The target is a HalOD1 output domain-containing protein from Halomicrobium, or possibly a single domain of it.

Target sequence: MGDDTVVQRVIEALAEADGVDPLELDRPLYEAIETDALEALAEHDGEWALQFTVDGHVVAVDGGDEVTVEVA

The site spans several strands, their adjoining loops and part of a helix, mixing small hydrophobic side chains with acidic ones. The binder is an antibody Fv.

Starting sequences: VH: EVKLEESGGGLVQPGGSMKLSCVASGFVFKEYDMNWVRQSPEKGLEWVAEIENINEGYGTHYAESVKGRFTISRDDSKSSVYLQMNNLRPEDTGIYYCTRLFAGILRYWGQGTLVTVSA VL: DIVLTQSPASLAVSLGQRATISCRASESVLDDGINYLNWFQQKPGQPPKLLIYSASRLNSGVPARFSGSGSGTDFSLNIHPMEEDDIAMYFCQQSLAYPYTFGGGTKLEIK

The predicted pose of the binder on its target:
Amino acid sequence: MGDDTVVQRVIEALAEADGVDPLELDRPLYEAIETDALEALAEHDGEWALQFTVDGHVVAVDGGDEVTVEVA
Amino acid sequence: EVKLEESGGGLVQPGGSMKLSCVASGFVFKEYDMNWVRQSPEKGLEWVAEIENINEGYGTHYAESVKGRFTISRDDSKSSVYLQMNNLRPEDTGIYYCTRLFAGILRYWGQGTLVTVSA
Amino acid sequence: DIVLTQSPASLAVSLGQRATISCRASESVLDDGINYLNWFQQKPGQPPKLLIYSASRLNSGVPARFSGSGSGTDFSLNIHPMEEDDIAMYFCQQSLAYPYTFGGGTKLEIK
Repeated sequence: MGDDTVVQRVIEALAEADGVDPLELDRPLYEAIETDALEALAEHDGEWALQFTVDGHVVAVDGGDEVTVEVA
Repeated sequence: EVKLEESGGGLVQPGGSMKLSCVASGFVFKEYDMNWVRQSPEKGLEWVAEIENINEGYGTHYAESVKGRFTISRDDSKSSVYLQMNNLRPEDTGIYYCTRLFAGILRYWGQGTLVTVSA
Repeated sequence: DIVLTQSPASLAVSLGQRATISCRASESVLDDGINYLNWFQQKPGQPPKLLIYSASRLNSGVPARFSGSGSGTDFSLNIHPMEEDDIAMYFCQQSLAYPYTFGGGTKLEIK
């Protein structure tokens, strides 16, 4: 299974929600947010939350003891 | 792992009061709207109340059947949401679930706490 | 209030066959391209479990034999192939407008 950059987890969650190949989603995600900044934020050990939209989905990423990803 | 755990249910006489609590973990609590939903054999699943997140100013919303009797509140420092229930009636009997709303979706639910209003 | 009417109230389906449950909303639950209509499964002694959100989107961890369709006011939950694990109550739910409302439920059994 895909390990485990936050960007990879977002791509996999979007692909599951839409029933599509993850490869179809990397360009839309890159165009929706700065993925290097998201990866850098995921290395932060404080509590944080980020929500954004891509391709008709709302994505929530919560940081803390663990980073979690949710797609709507 | 998201977890929601309700407590505070029990037996209460009509006209009485009770306060339910729900403790959350596994997400940044202050960023999410929290809801109470109850379930009874007679009425099925019935939404009761919502308290919005910090970015929306903690707005509250109530089902008409509980307005003026129930108050939803939250304490983000304790990752907790509460339901103060006053002037309870037999038709308030049911299992009360704490549930988290995100983007129109009630994805996570606690196991529920039973409230029985009976003479 | 947006009233959700489910049909049938009870449904018996043979293993391996298709179960179809209908939900009709008294007002459209479509807003800005999103249908705020969700489907839940509930087994005895458990809280509701989200299956489908936004009419047709499969919640993480839910088997692909569940699917949802419809828009506006008319929605369906489909289960194919029917398995023993699917014996449960099923509810539709809308979150477009306060008060949020639920359908009356459909009891699904093995024929």

Binder residues are labelled heavy or light, and numbering runs sequentially along each chain. All structures and binding effects described here are computed, not measured.

## Heavy V28Y/A103M

Heavy V28Y/A103M seems to hurt predicted binding badly. In the starting design, heavy V28 in CDR-H1 rests against target E47, A49 and D62, while heavy A103 in CDR-H3 grazes target V58 and A72. The mutant cannot be placed reliably on the target. Both replacements add bulk, so crowding is plausible, but neither can be blamed alone.

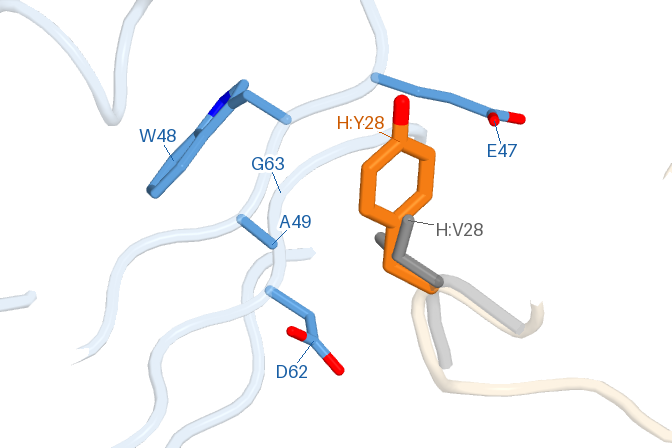
Heavy V28Y near target E47, A49 and D62, with the old side chain gray, the new one orange and target residues blue. Only one of the repeated predictions is pictured each time, with dashes for its possible hydrogen bonds; the discussion ignores those that don't recur across predictions.

## Heavy R107K

With heavy R107K, affinity is expected to decrease. The CDR-H3 arginine lies against target E70, forms a salt bridge with it and hydrogen-bonds to the backbone of target V71. Lysine only brushes target E70, and light R57 loses its bond to the target A72 backbone. Charge alone appears insufficient without arginine's reach and branched hydrogen-bond donors.

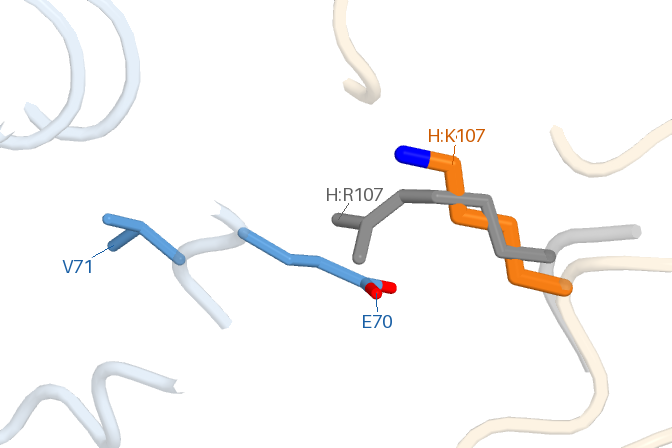
Heavy R107K beside target E70 and V71.

## Heavy F102T/R107G

Against the best design so far, still the starting one, heavy F102T/R107G sharply lowers predicted affinity. Heavy F102 covers target Q51, V58, A60, E70 and A72 across the strands. No dependable complex emerges for the mutant, perhaps because threonine covers less surface and glycine cannot pair with target E70.

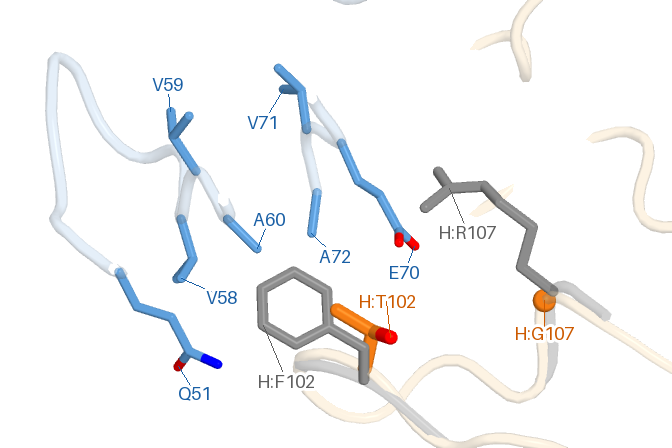
Heavy F102T/R107G overlaid on the earlier pose, with target V58, A60 and E70.

## Heavy R100H/R107H

Heavy R100H/R107H appears very damaging to modelled binding. Both arginines form salt bridges with target E70, whereas the mutant's placement is uncertain. Histidine is shorter and mostly uncharged at neutral pH, which probably makes it a poor partner for this carboxylate.

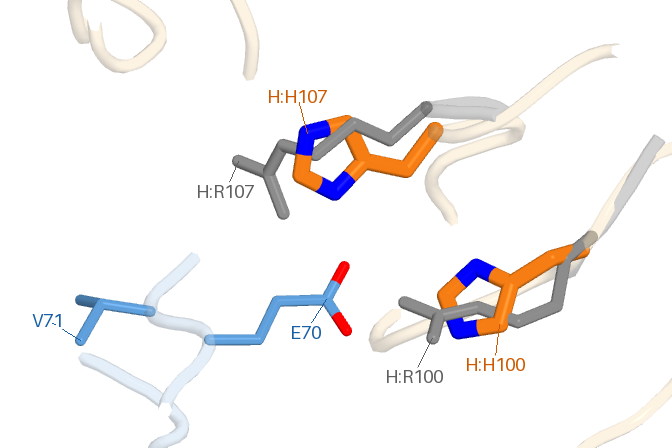
Heavy R100H/R107H near target E70 and V71.

## Heavy V28H/Y32W

With heavy V28H/Y32W, predicted affinity falls. Heavy H28 gains a hydrogen bond to the target G63 backbone but gives up valine's contact with target A49. Heavy W32 still hydrogen-bonds to target D62 but packs against target A60 instead, and heavy F102 loses contact with target Q51. The new contacts apparently fail to repay those lost.

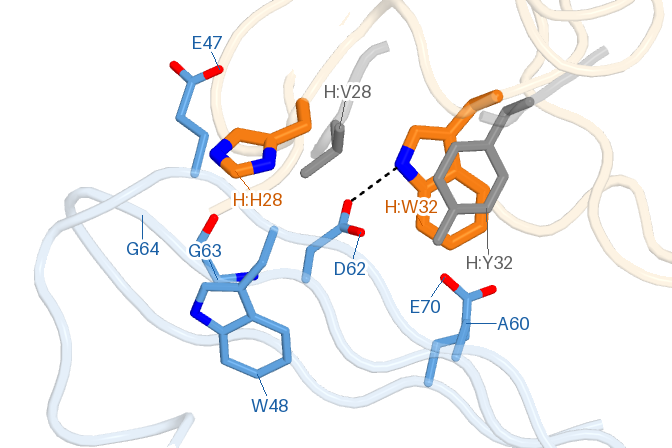
Heavy V28H/Y32W among target E47, A60, D62 and G63.

## Heavy F102Q/light L58I

Relative to the starting design, heavy F102Q/light L58I greatly lowers computed affinity, leaving no trustworthy binding geometry. Light L58 has no steady target contact, while heavy F102 covers the strands. Losing that ring to a polar chain is the likelier cause, though the pair does not isolate it.

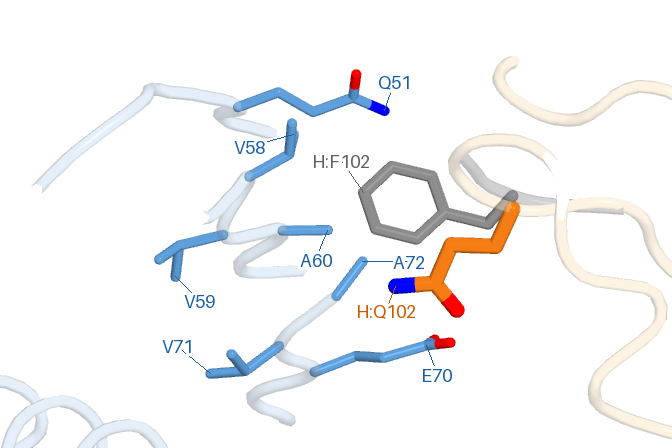
Heavy F102Q overlaid on the earlier pose, with target Q51, V58 and A60.

## Heavy R107I/light S60G

Heavy R107I/light S60G seems to weaken predicted binding severely. Isoleucine cannot reproduce arginine's polar bonds to target E70 and V71, and glycine lacks the hydroxyl that light S60 offers target E16. Either loss could matter, and the mutant's own contacts cannot be assigned with confidence.

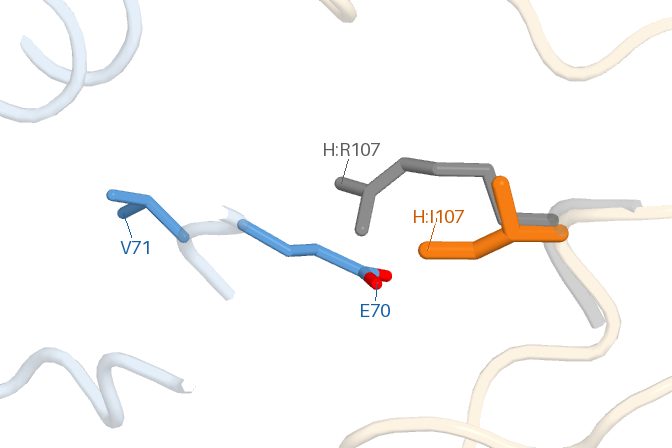
Heavy R107I overlaid on the earlier pose, with target E70 and V71.

## Heavy F102W/light S60N

With heavy F102W/light S60N, affinity is expected to increase. Tryptophan keeps phenylalanine's contacts, extends to target V59 and V71, and hydrogen-bonds to target Q51. Its larger ring and NH donor seem well suited to a hydrophobic patch with a polar rim.

Light N60 rests against target E16 instead of hydrogen-bonding to it. Elsewhere, light R57 gains a salt bridge with target D18, and the backbones of heavy E1 and light L58 bond to target E66 and A17, respectively. The credit cannot be divided, and both replacements are carried forward.

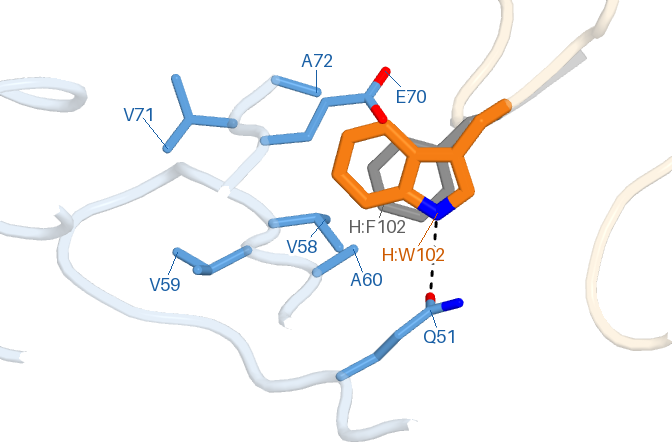
Heavy F102W with target Q51, V58, V59, A60 and V71.

## Light Y53F/N59H

Against this new best design so far, light Y53F/N59H lowers predicted affinity steeply. Light F53 still meets target A72, while light H59 loses a marginal contact with target E16. Heavy I105 also leaves target A72, and the bonds from heavy R107 to target V71 and heavy E1 to target E66 disappear. The small local changes do not readily explain so large an effect.

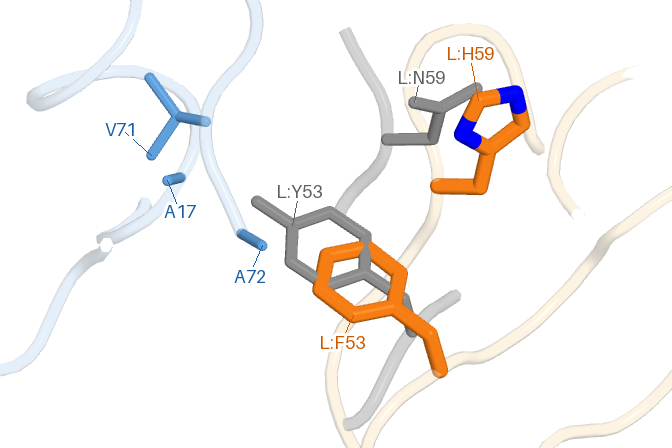
Light Y53F/N59H near target A17, V71 and A72.

## Heavy E31M

Heavy E31M seems to help predicted binding. The CDR-H1 glutamate hardly reaches target A49, whereas methionine settles against it. A flexible nonpolar chain probably suits alanine's methyl group, and removing a negative charge may also help near this acidic surface. The replacement is kept.

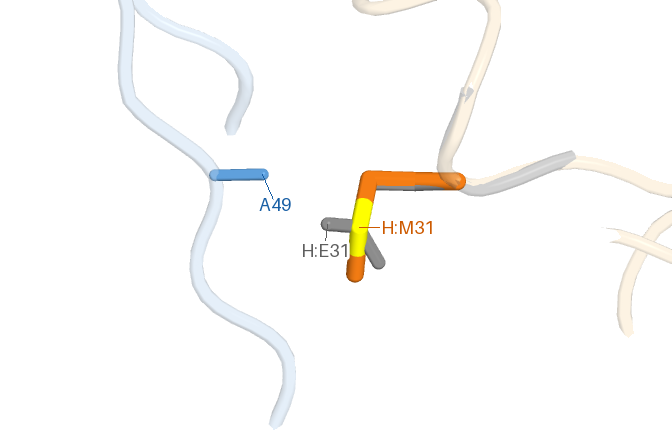
Heavy E31M beside target A49.

## Heavy F27N/light L58M

With heavy F27N/light L58M, computed affinity rises. Heavy F27 only skims target D62, but asparagine fits against target D62, G63 and G64 and hydrogen-bonds to the backbones of target D62, D65 and E66. A small amide plausibly suits this loop's exposed main chain.

Light M58 keeps the backbone bond to target A17 and adds packing there. Heavy Y108 now meets target E70, while heavy V28 loses its contact with target E47 and its backbone bond to target D62. Both replacements join the best design so far.

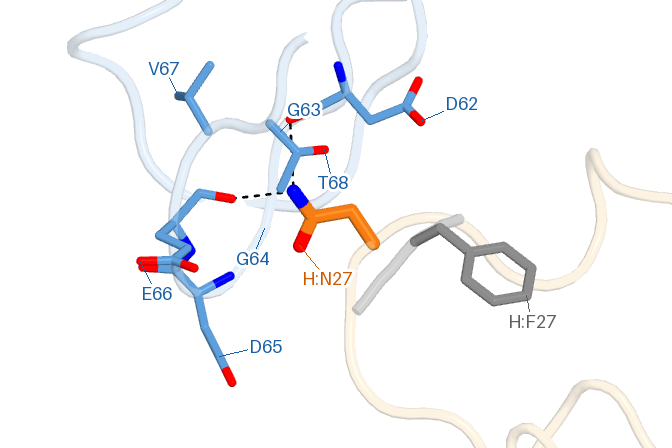
Heavy F27N beside target D62, G63, G64, D65 and E66.

## Light R57L/N59V

Compared with that design, light R57L/N59V greatly reduces predicted affinity and yields no reliable complex. Light R57 in CDR-L2 pairs with target D18, lies against target H57 and bonds to the backbones of target G56 and A72. Leucine cannot supply those polar interactions, although light N59V may also contribute.

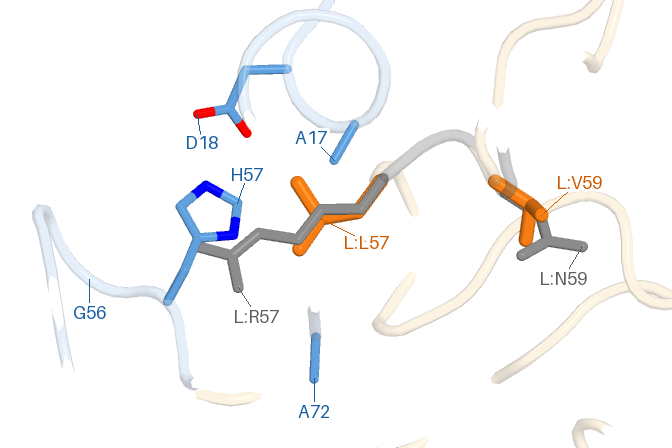
Light R57L/N59V overlaid on the earlier pose, with target D18, G56, H57 and A72.

## Heavy A103S

Heavy A103S appears to do major harm to modelled binding. Alanine makes only glancing contact with target A72, and the serine mutant has no dependable placement. A hydroxyl might disturb the shape of CDR-H3, but the contacts do not explain the loss.

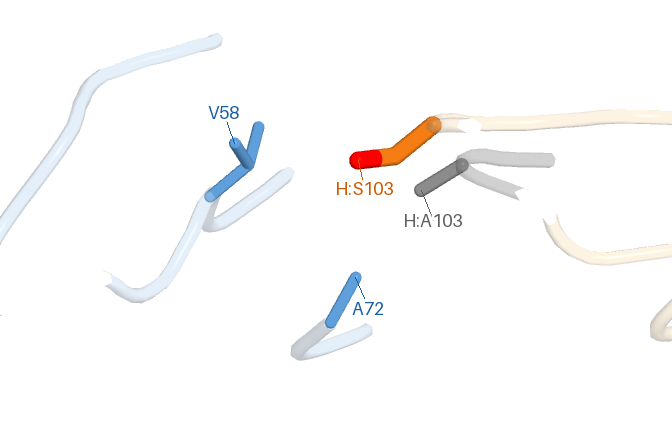
Heavy A103S near target V58 and A72.

## Light M58L

With light M58L, affinity is expected to stay about the same. Both residues lie against target A17 and make the same backbone bond to it. Because this mutant restores leucine while retaining heavy N27, it points to heavy F27N as the source of their joint gain. Light M58 stays in the design.

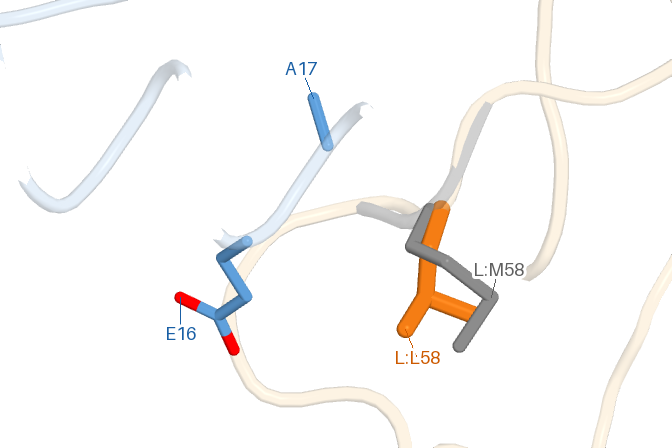
Light M58L beside target E16 and A17.

## Heavy Y32W

Against the best design so far, heavy Y32W alone lowers predicted affinity. Tyrosine touches and hydrogen-bonds to target D62, whereas tryptophan here holds no steady contact. Heavy W102 also loses target V59, and light R57 its salt bridge with target D18. As in the earlier pairing with heavy V28H, the larger ring may unsettle nearby packing.

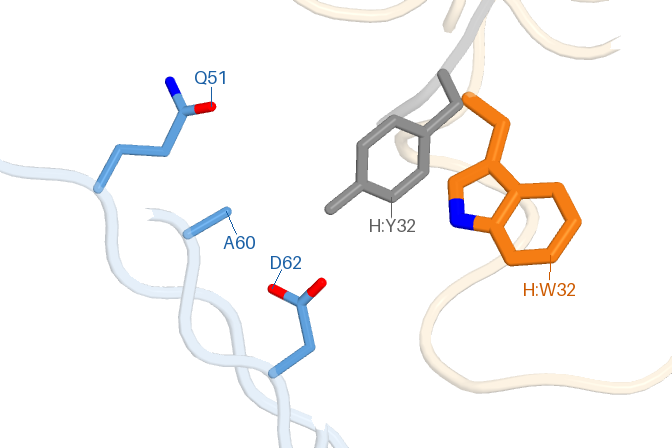
Heavy Y32W near target Q51, A60 and D62.

## Heavy W102I/light Y53K

Heavy W102I/light Y53K seems to hurt computed binding greatly, and its geometry is uncertain. Isoleucine lacks tryptophan's broad face and its donor for target Q51, while lysine puts a charge where light Y53 meets target A72. Either could undermine packing on the strands.

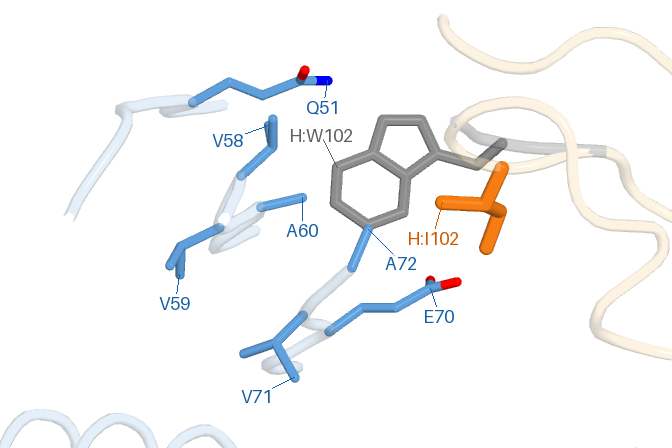
Heavy W102I overlaid on the earlier pose, with target Q51, V58, A60 and A72.

## Heavy I105Y

With heavy I105Y, affinity is expected to drop sharply. Isoleucine sits against target A72, and the mutant cannot be positioned convincingly. Heavy W102 and light Y53 also gather around that alanine, so there may be no room for another ring.

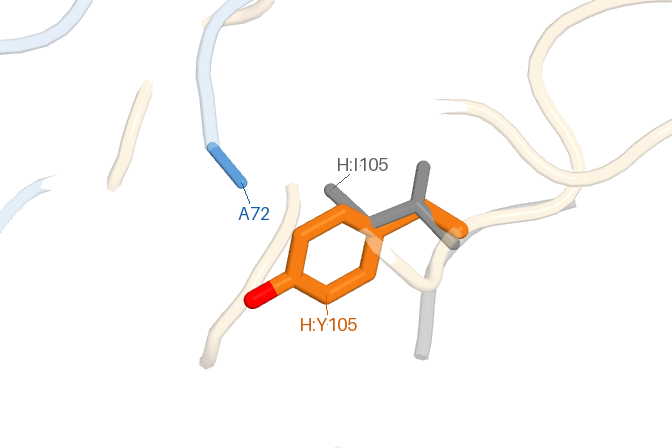
Heavy I105Y overlaid on the earlier pose, with target A72.

## Heavy V28L/Y32R

Relative to the best design so far, heavy V28L/Y32R strongly lowers predicted affinity. Heavy V28 contacts target A49 and D62, and heavy Y32 hydrogen-bonds to the latter. Arginine could in principle pair with that aspartate, yet no credible complex results. Shape may matter more than charge here, or the larger leucine may be responsible.

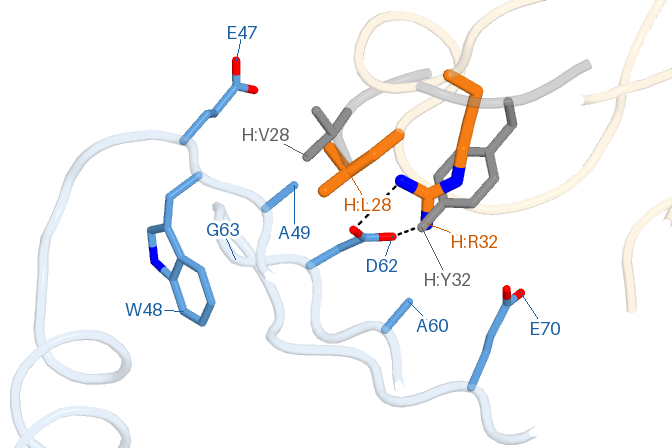
Heavy V28L/Y32R among target E47, A49, A60 and D62.

## What the predictions favor

The best design overall carries heavy F27N/E31M/F102W and light L58M/S60N. It is predicted to bind far better than the starting design, with a confidently modelled interface.

Final sequences: VH: EVKLEESGGGLVQPGGSMKLSCVASGNVFKMYDMNWVRQSPEKGLEWVAEIENINEGYGTHYAESVKGRFTISRDDSKSSVYLQMNNLRPEDTGIYYCTRLWAGILRYWGQGTLVTVSA VL: DIVLTQSPASLAVSLGQRATISCRASESVLDDGINYLNWFQQKPGQPPKLLIYSASRMNNGVPARFSGSGSGTDFSLNIHPMEEDDIAMYFCQQSLAYPYTFGGGTKLEIK

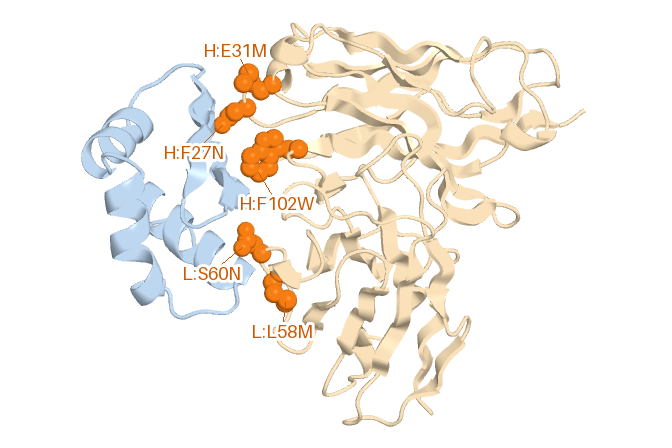
The final complex, with the target pale blue, the binder pale orange and side chains that differ from the start as orange spheres.

On the strands, the predictions favor a broad aromatic at heavy 102, with tryptophan in the best design, and arginines at heavy 100 and 107 for target E70. Nearby, they favor keeping heavy A103, heavy I105 and light Y53. In CDR-H1, they prefer a small amide at heavy 27 for the target's loop backbone, valine at heavy 28 and methionine at heavy 31 against target A49, and tyrosine at heavy 32 for target D62. Toward the helix, light R57 pairs with target D18, light N60 meets target A13 and E16, and light 58 accepts leucine or methionine.

The replacements to avoid most clearly are lysine at heavy 107, serine at heavy 103, tyrosine at heavy 105 and tryptophan at heavy 32. Paired mutants also argue, less directly, against removing the ring at heavy 102, enlarging heavy V28, or replacing heavy R100 or light Y53, R57 or N59.